User: What surface does this minibinder cover on its target, a CheW-like domain-containing protein from Gemmatimonadota?

Target: MKGYLLVRSEGKSYGLPVGRVLEVGDATEVLSIPRKLPAVRGLTPLRGRLVPLIHLGAFLSGRPAPAVEGVLTVVLVELAGKQVAFEVDDADAVVREEPLPVPRGQTLPWAAGVAERESGLVPILDLDALGDRI

Starting binder: GRPVSASYQARGVPENYASEAGRRRYVALLKRFIRRARPIVGAENVRELEAFVRFLEQQTLERLADEAFQDEVHRRLDALLDRIIEASRRRQ

Structure prediction before any mutation:
């Protein structure tokens, strides 16, 4: 199935290619670790394995994951032969459309395309490019 | 229930472990990780993590203050965690 999953992080919308989405779920436990990447909270157990838990918006902007309480909404994705859980504010719906090319002159190195929505252009993430940075 | 998430992030990554307090927090974080991960990662991985903690406990604060050494410490931990993550995936 082609398309992308709409998510929000820090009030901004992003699209995750649905072919790379394994599961939308909750992270109820975070095993904190010292990490160089400040957007990584640690590891979370999912389906009997440990996966990195990464705050999506903080990762894209190079900032530390913000303080948070409670159960975290996560999207488990496959990228570059790895599985990671992106923490999001929410996961909305799968939109079954092909994304448009990133407009010329835009500097979105982590975007593979854009979707035109009521709120404006929504970047569709290039999970291979993001995987090289993890 | 009580909030669970307060420990998930801001307290989990010491920015500077080149003080006695900073090293204690870093080591405490790793020891907590080992305790909570033990049922998931297996005895060999636990032994390697425990050896890494002992290595850190044995360093002088002068060595921990050196940026090249700090980078090496982080690289060693990342490599160890990558092996542990892959081992957990392989068991599936």
């Amino acid at each position: 199935m082609k398309g992308y999953l709409l998510v929000r992080s820090e009030g901004k919308s992003y699209g995750l290619p649905v072919g790379r989405v394994l599961e939308v779920g909750d992270a109820t436990e975070v095993l904190s670790i010292p990490r160089k990447l400040p957007a990584v909270r640690g590891l979370t157990p999912l389906r009997g394995r440990l996966v990195p838990l990464i705050h999506l918006g903080a990762f894209l902007s190079g900032r530390p994951a913000p303080a948070v309480e409670g159960v975290l909404t996560v999207v488990l994705v496959e990228l570059a032969g790895k599985q990671v859980a992106f923490e999001v504010d929410d996961a909305d719906a799968v939109v079954r459309e092909e994304p448009l090319p990133v407009p010329r002159g835009q500097t979105l190195p982590w975007a593979a395309g854009v979707a035109e929505r009521e709120s404006g252009l929504v970047p569709i993430l290039d999970l291979d490019a993001l995987g090289d940075r993890i | 229930g009580r909030p669970v998430s307060a420990s998930y992030q801001a307290r989990g990554v010491p920015e500077n472990y080149a003080s006695e307090a900073g090293r204690r927090r870093y080591v405490a974080l790793l020891k907590r990780f080992i305790r909570r991960a033990r049922p998931i990662v297996g005895a060999e991985n636990v032994r390697e993590l425990e050896a890494f903690v002992r290595f850190l406990e044995q360093q002088t604060l002068e060595r921990l203050a050196d940026e090249a050494f700090q980078d090496e410490v982080h690289r060693r931990l990342d490599a160890l965690l990558d092996r542990i993550i892959e081992a957990s995936r392989r068991r599936q």

Reply: It covers a hydrophobic patch formed by target Leu31, Ile33, Pro34, Leu43, Leu50 and Pro52, bordered by the basic Arg35, Lys36 and Arg49. Binder helices 1 and 4 supply most contacts. Every structure and binding outcome here is computed, not measured.

User: Call the best design so far the parent. What do binder edits Y8V, R36H and D71E do?

Reply: Affinity is expected to stay about the same, so the parent is kept. In helix 1, His36 still touches target Leu31 but loses arginine's salt bridge to target Glu29. A new bridge from binder Asp82 to target Arg35 may compensate. Neither other edited position makes lasting contact.

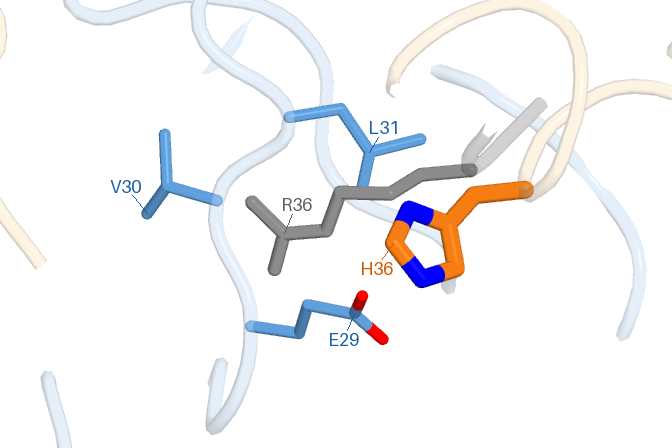
R36H beside target Glu29, Val30 and Leu31, with the old side chain gray, the new orange and target residues blue. Only one of the repeated predictions is pictured each time, with dashes for its possible hydrogen bonds; some don't hold up in repeat predictions, and the text doesn't count them.

User: What about F33S, I85L and Q92W?

Reply: This mutant is expected to be a much weaker binder, with no reliable placement. The parent's Phe33, in helix 1, rests against target Leu31, Ile33 and Leu43. Small, polar serine probably cannot cover them, though the other edits may contribute.

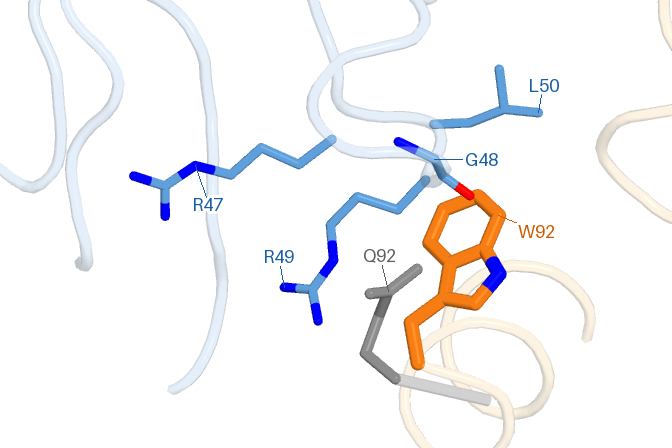
Q92W laid onto the parent's pose, near target Arg47, Gly48 and Arg49.

User: And D71E, I85K and Q92N?

Reply: They are expected to reduce affinity greatly. The parent's Ile85, in helix 4, sits against target Leu43 and Pro52, where lysine would plausibly bury a charge. Asparagine might also fall short of the target backbone that binder Gln92 reaches. No dependable pose is available to check either idea.

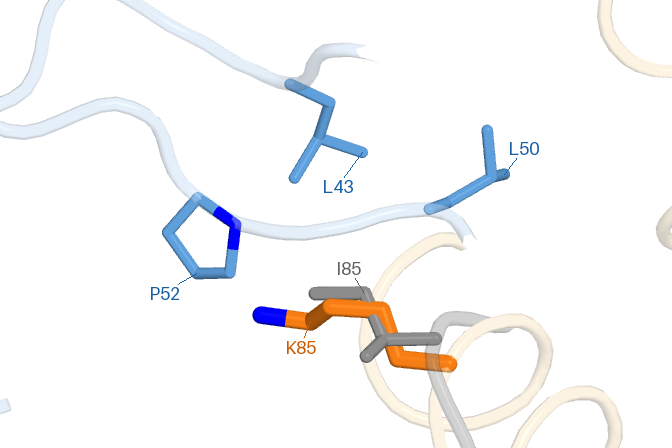
I85K with target Leu43, Leu50 and Pro52.

User: How do I40A, D78F and S88D fare?

Reply: Much weaker binding is expected, and the pose is uncertain. Alanine offers target Leu50 less surface than binder Ile40 does, and phenylalanine cannot replace binder Asp78's salt bridge to target Arg35. Aspartate may also disrupt binder Ser88's hydrogen bond to the target's Leu50 backbone.

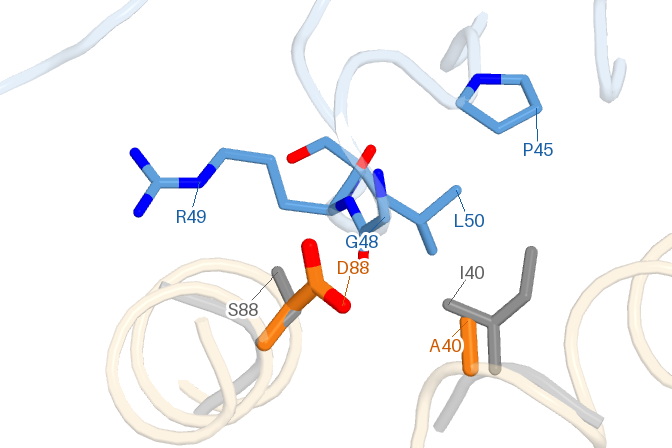
S88D and I40A laid onto the parent's pose, near target Pro45, Arg49 and Leu50.

User: What happens with F33P, R36K and L81M?

Reply: These edits are expected to reduce affinity, and no convincing complex emerges. Proline removes the aromatic ring and may distort helix 1. The other edits replace binder residues that contact target Glu29, Leu31 and Ile33, so the cause stays open.

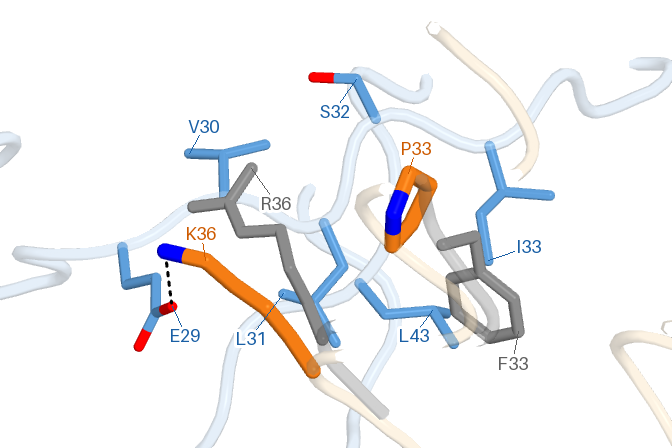
F33P and R36K with target Glu29, Leu31, Ile33 and Leu43.

User: And L29K, F33N and S88L?

Reply: A far weaker binder is expected, without a trustworthy pose. Binder Leu29 and Phe33 together cover the target from Leu31 to Pro34, a largely nonpolar stretch that probably suits polar replacements poorly. Leucine also lacks the hydroxyl of binder Ser88.

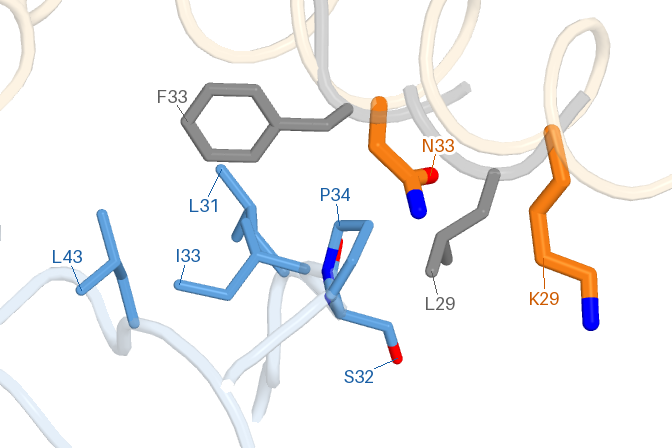
F33N and L29K laid onto the parent's pose, near target Leu31, Ile33 and Pro34.

User: What do R11N, S19G and H74E do?

Reply: They are expected to enhance affinity, and this mutant becomes the parent. In helix 4, His74 simply leans on target Lys36. Glu74 keeps that contact, hydrogen-bonds to the same residue's backbone and forms a salt bridge with target Arg35. The two loop edits make little or no contact, so charge pairing is the likeliest explanation, although the pose also shifts.

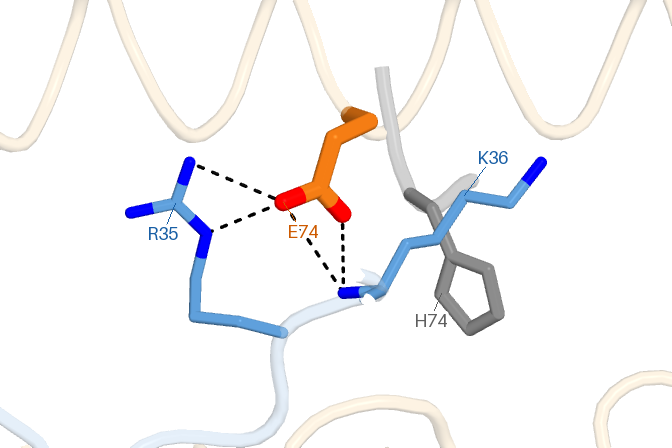
H74E with target Arg35 and Lys36.

User: How about F33Y, I85V and S88A?

Reply: Affinity is expected to fall sharply, and the binder cannot be placed reliably. Tyrosine adds a hydroxyl at the hydrophobic patch, valine trims the packing surface, and alanine removes a hydroxyl near target Leu50. Such modest changes suggest a close fit at one or more of these sites.

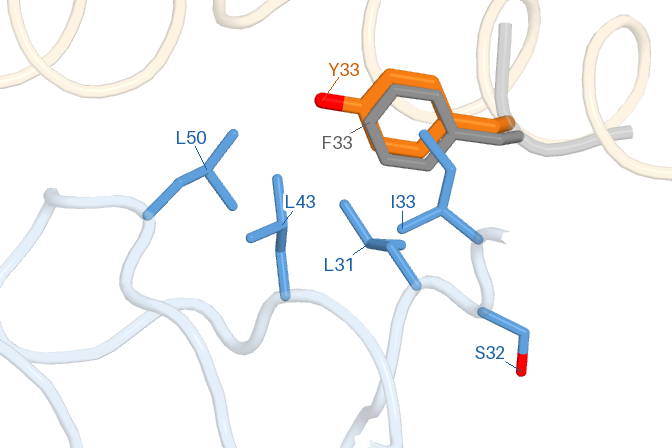
F33Y with target Leu31, Ile33, Leu43 and Leu50.

User: And S5K, S7L and A10R?

Reply: This mutant is expected to be a stronger binder and is the new parent. The edits lie in and just before the binder's first strand. Faint contacts with target Glu69 and Arg41 fade, and none of the new residues engages the target steadily. The pose shifts and binder Ile40 gains target Pro45, but the edited residues' contacts do not explain the gain.

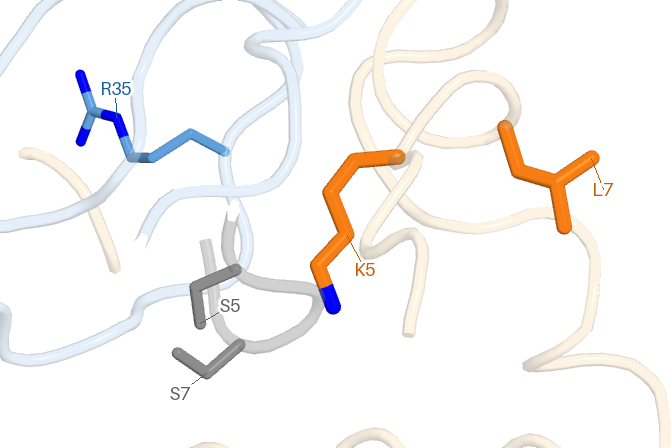
S7L and S5K near target Arg35, with the old binder laid onto the new pose.

User: What comes of F33W, L81Y and I85F?

Reply: A large reduction in affinity is expected, with no credible pose. The original side chains pack around target Ile33 and Leu43, and enlarging all three probably overcrowds the patch.

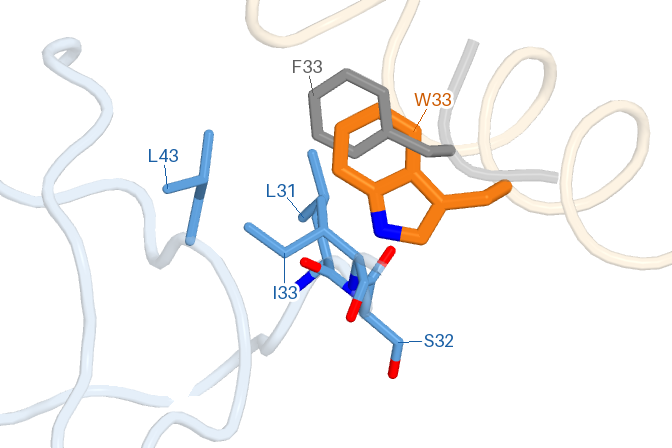
F33W laid onto the parent's pose, near target Leu31, Ile33 and Leu43.

User: What about L30V, L77I and R89E?

Reply: The mutant is expected to bind much more weakly. Both binder leucines press on target Pro34, whereas their beta-branched replacements only graze the target in a shifted pose. Glu89 removes a like-charge pairing with target Arg49, but gives up arginine's packing there and forms no salt bridge. Lost packing may outweigh any electrostatic benefit.

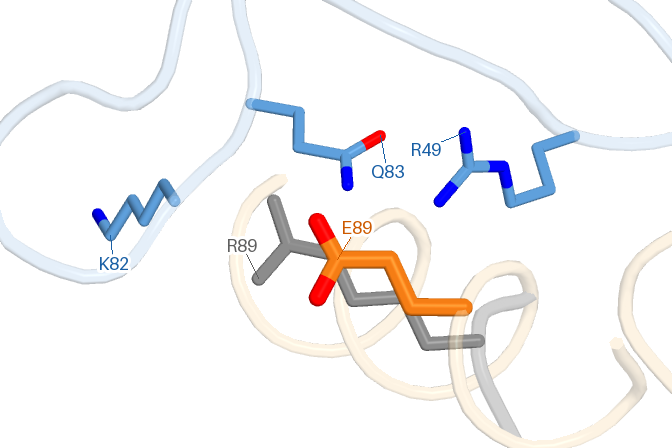
R89E near target Arg49, Lys82 and Gln83, with the old binder laid onto the new pose.

User: And R10V, P39R and D82E?

Reply: Together they are expected to enhance affinity, and all three carry forward. In helix 4, Glu82 keeps aspartate's salt bridge to target Lys82, while binder positions 10 and 39 still lack stable contacts. Binder Gln9 gains a backbone-to-backbone hydrogen bond with target Arg35, so the benefit may be indirect.

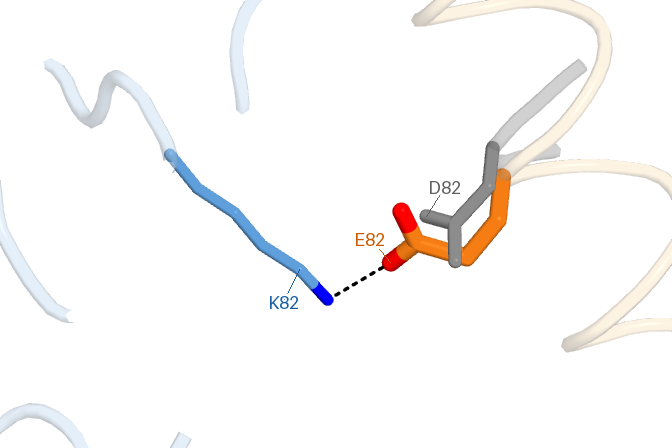
D82E with target Lys82.

User: How do Q9V, N11Y and Q92H fare?

Reply: They are expected to make a weaker binder. Val9 loses that backbone bond and the packing against target Pro38. His92 stays against target Arg49 but drops the hydrogen bond to target Arg47's backbone. These losses probably matter more than binder Asn11's faint contacts.

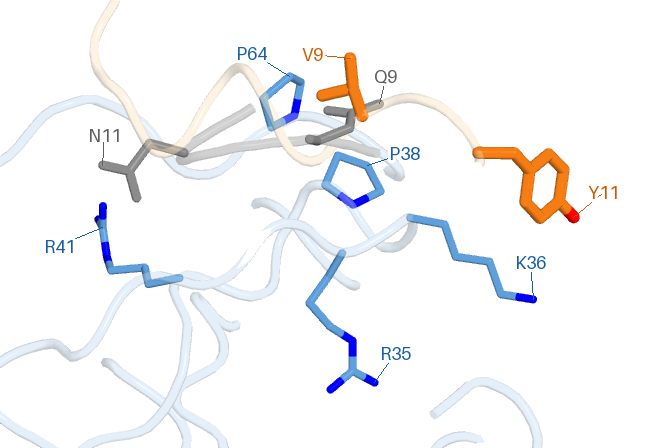
Q9V and N11Y with target Arg35, Lys36, Pro38 and Arg41.

User: What happens with Y8F, Q9K and I40D?

Reply: These are expected to reduce affinity substantially. The binder's strand loses its hold on target Pro34, Arg35 and Pro38. Binder Asp40 trades packing on target Leu50 for a hydrogen bond to target Gly48's backbone, and helix 1 shifts, losing contacts with target Ile33 and Pro34. The new bond apparently cannot make up for this.

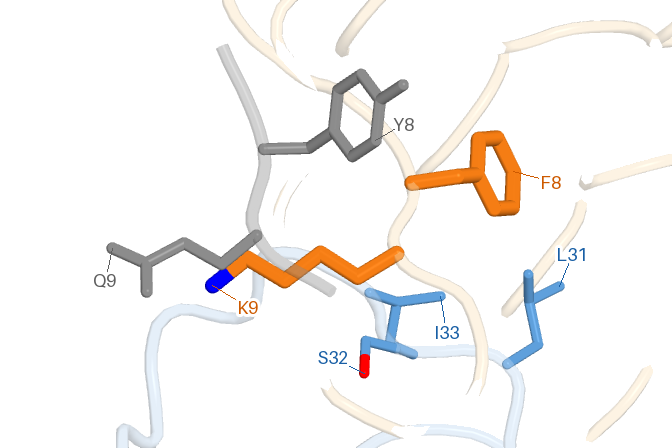
Q9K and Y8F near target Leu31, Ser32 and Ile33, with the old binder laid onto the new pose.

User: And Y8W, N11Q and G12I?

Reply: Weaker binding is expected. Binder Tyr8 lies against target Pro34 and Arg35, while Trp8 only brushes that loop, as does Ile12. Binder Gln11 gains contact with target Arg35 and Lys36, but the pose moves and binder Gln9 loses its backbone bond. Added bulk may displace the strand.

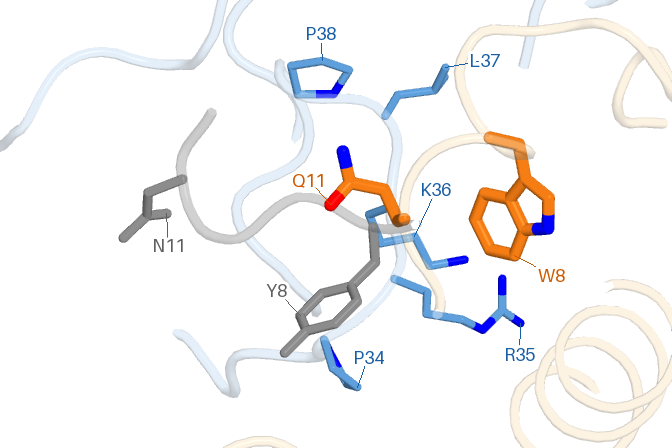
Y8W and N11Q near target Pro34 through Pro38, with the old binder laid onto the new pose.

User: What do F33S, D78S and L81Y do?

Reply: They are expected to reduce affinity severely, leaving the pose unresolved. The serines remove the ring over the hydrophobic patch and a charge partner for target Arg35, while tyrosine may crowd target Ile33. Their separate effects are unknown.

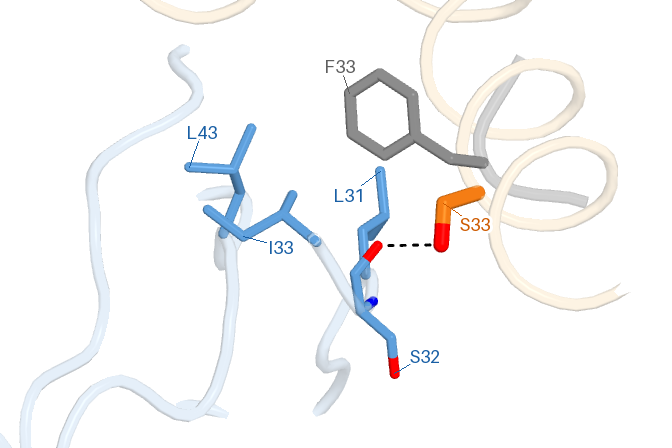
F33S with target Leu31, Ile33 and Leu43.

User: Which design is best overall, and what does this target want?

Reply: The best carries S5K, S7L, A10V, R11N, S19G, P39R, H74E and D82E. It is expected to be a much stronger binder than the start, with a confidently predicted interface.

Final binder: GRPVKALYQVNGVPENYAGEAGRRRYVALLKRFIRRARRIVGAENVRELEAFVRFLEQQTLERLADEAFQDEVERRLDALLERIIEASRRRQ

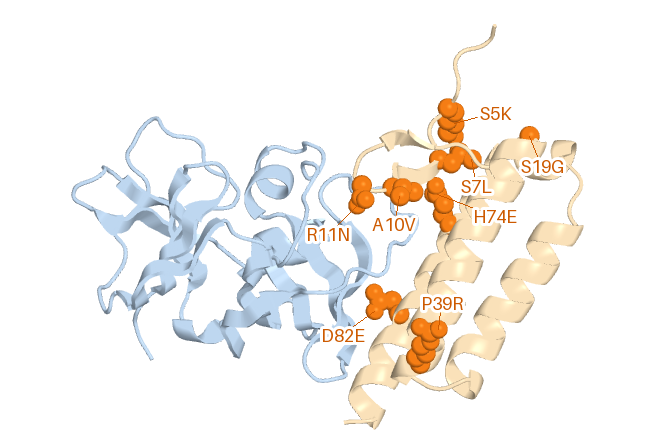
The final complex, with the target pale blue, the binder pale orange and side chains that differ from the start as orange spheres.

The predictions favor keeping the binder's hydrophobic core: Phe33, Leu81 and Ile85 around target Ile33 and Leu43; Tyr26, Leu29, Leu30 and Leu77 around target Pro34; and Ile40 against target Pro45 and Leu50. At the rim they favor acidic binder residues, with Glu74, Asp78 and Glu82 facing target Lys36, Arg35 and Lys82 respectively. They also favor retaining binder Tyr8 and Arg89 for packing, and Gln9, Ser88 and Gln92 for hydrogen bonds to the target backbone.

They disfavor polar or oversized side chains in the core, and extra bulk at and around binder Tyr8 where the strand meets the target. Every mutant replacing binder Phe33 or Ile85 is expected to bind more weakly, though edits come in groups, so each position's role remains an inference.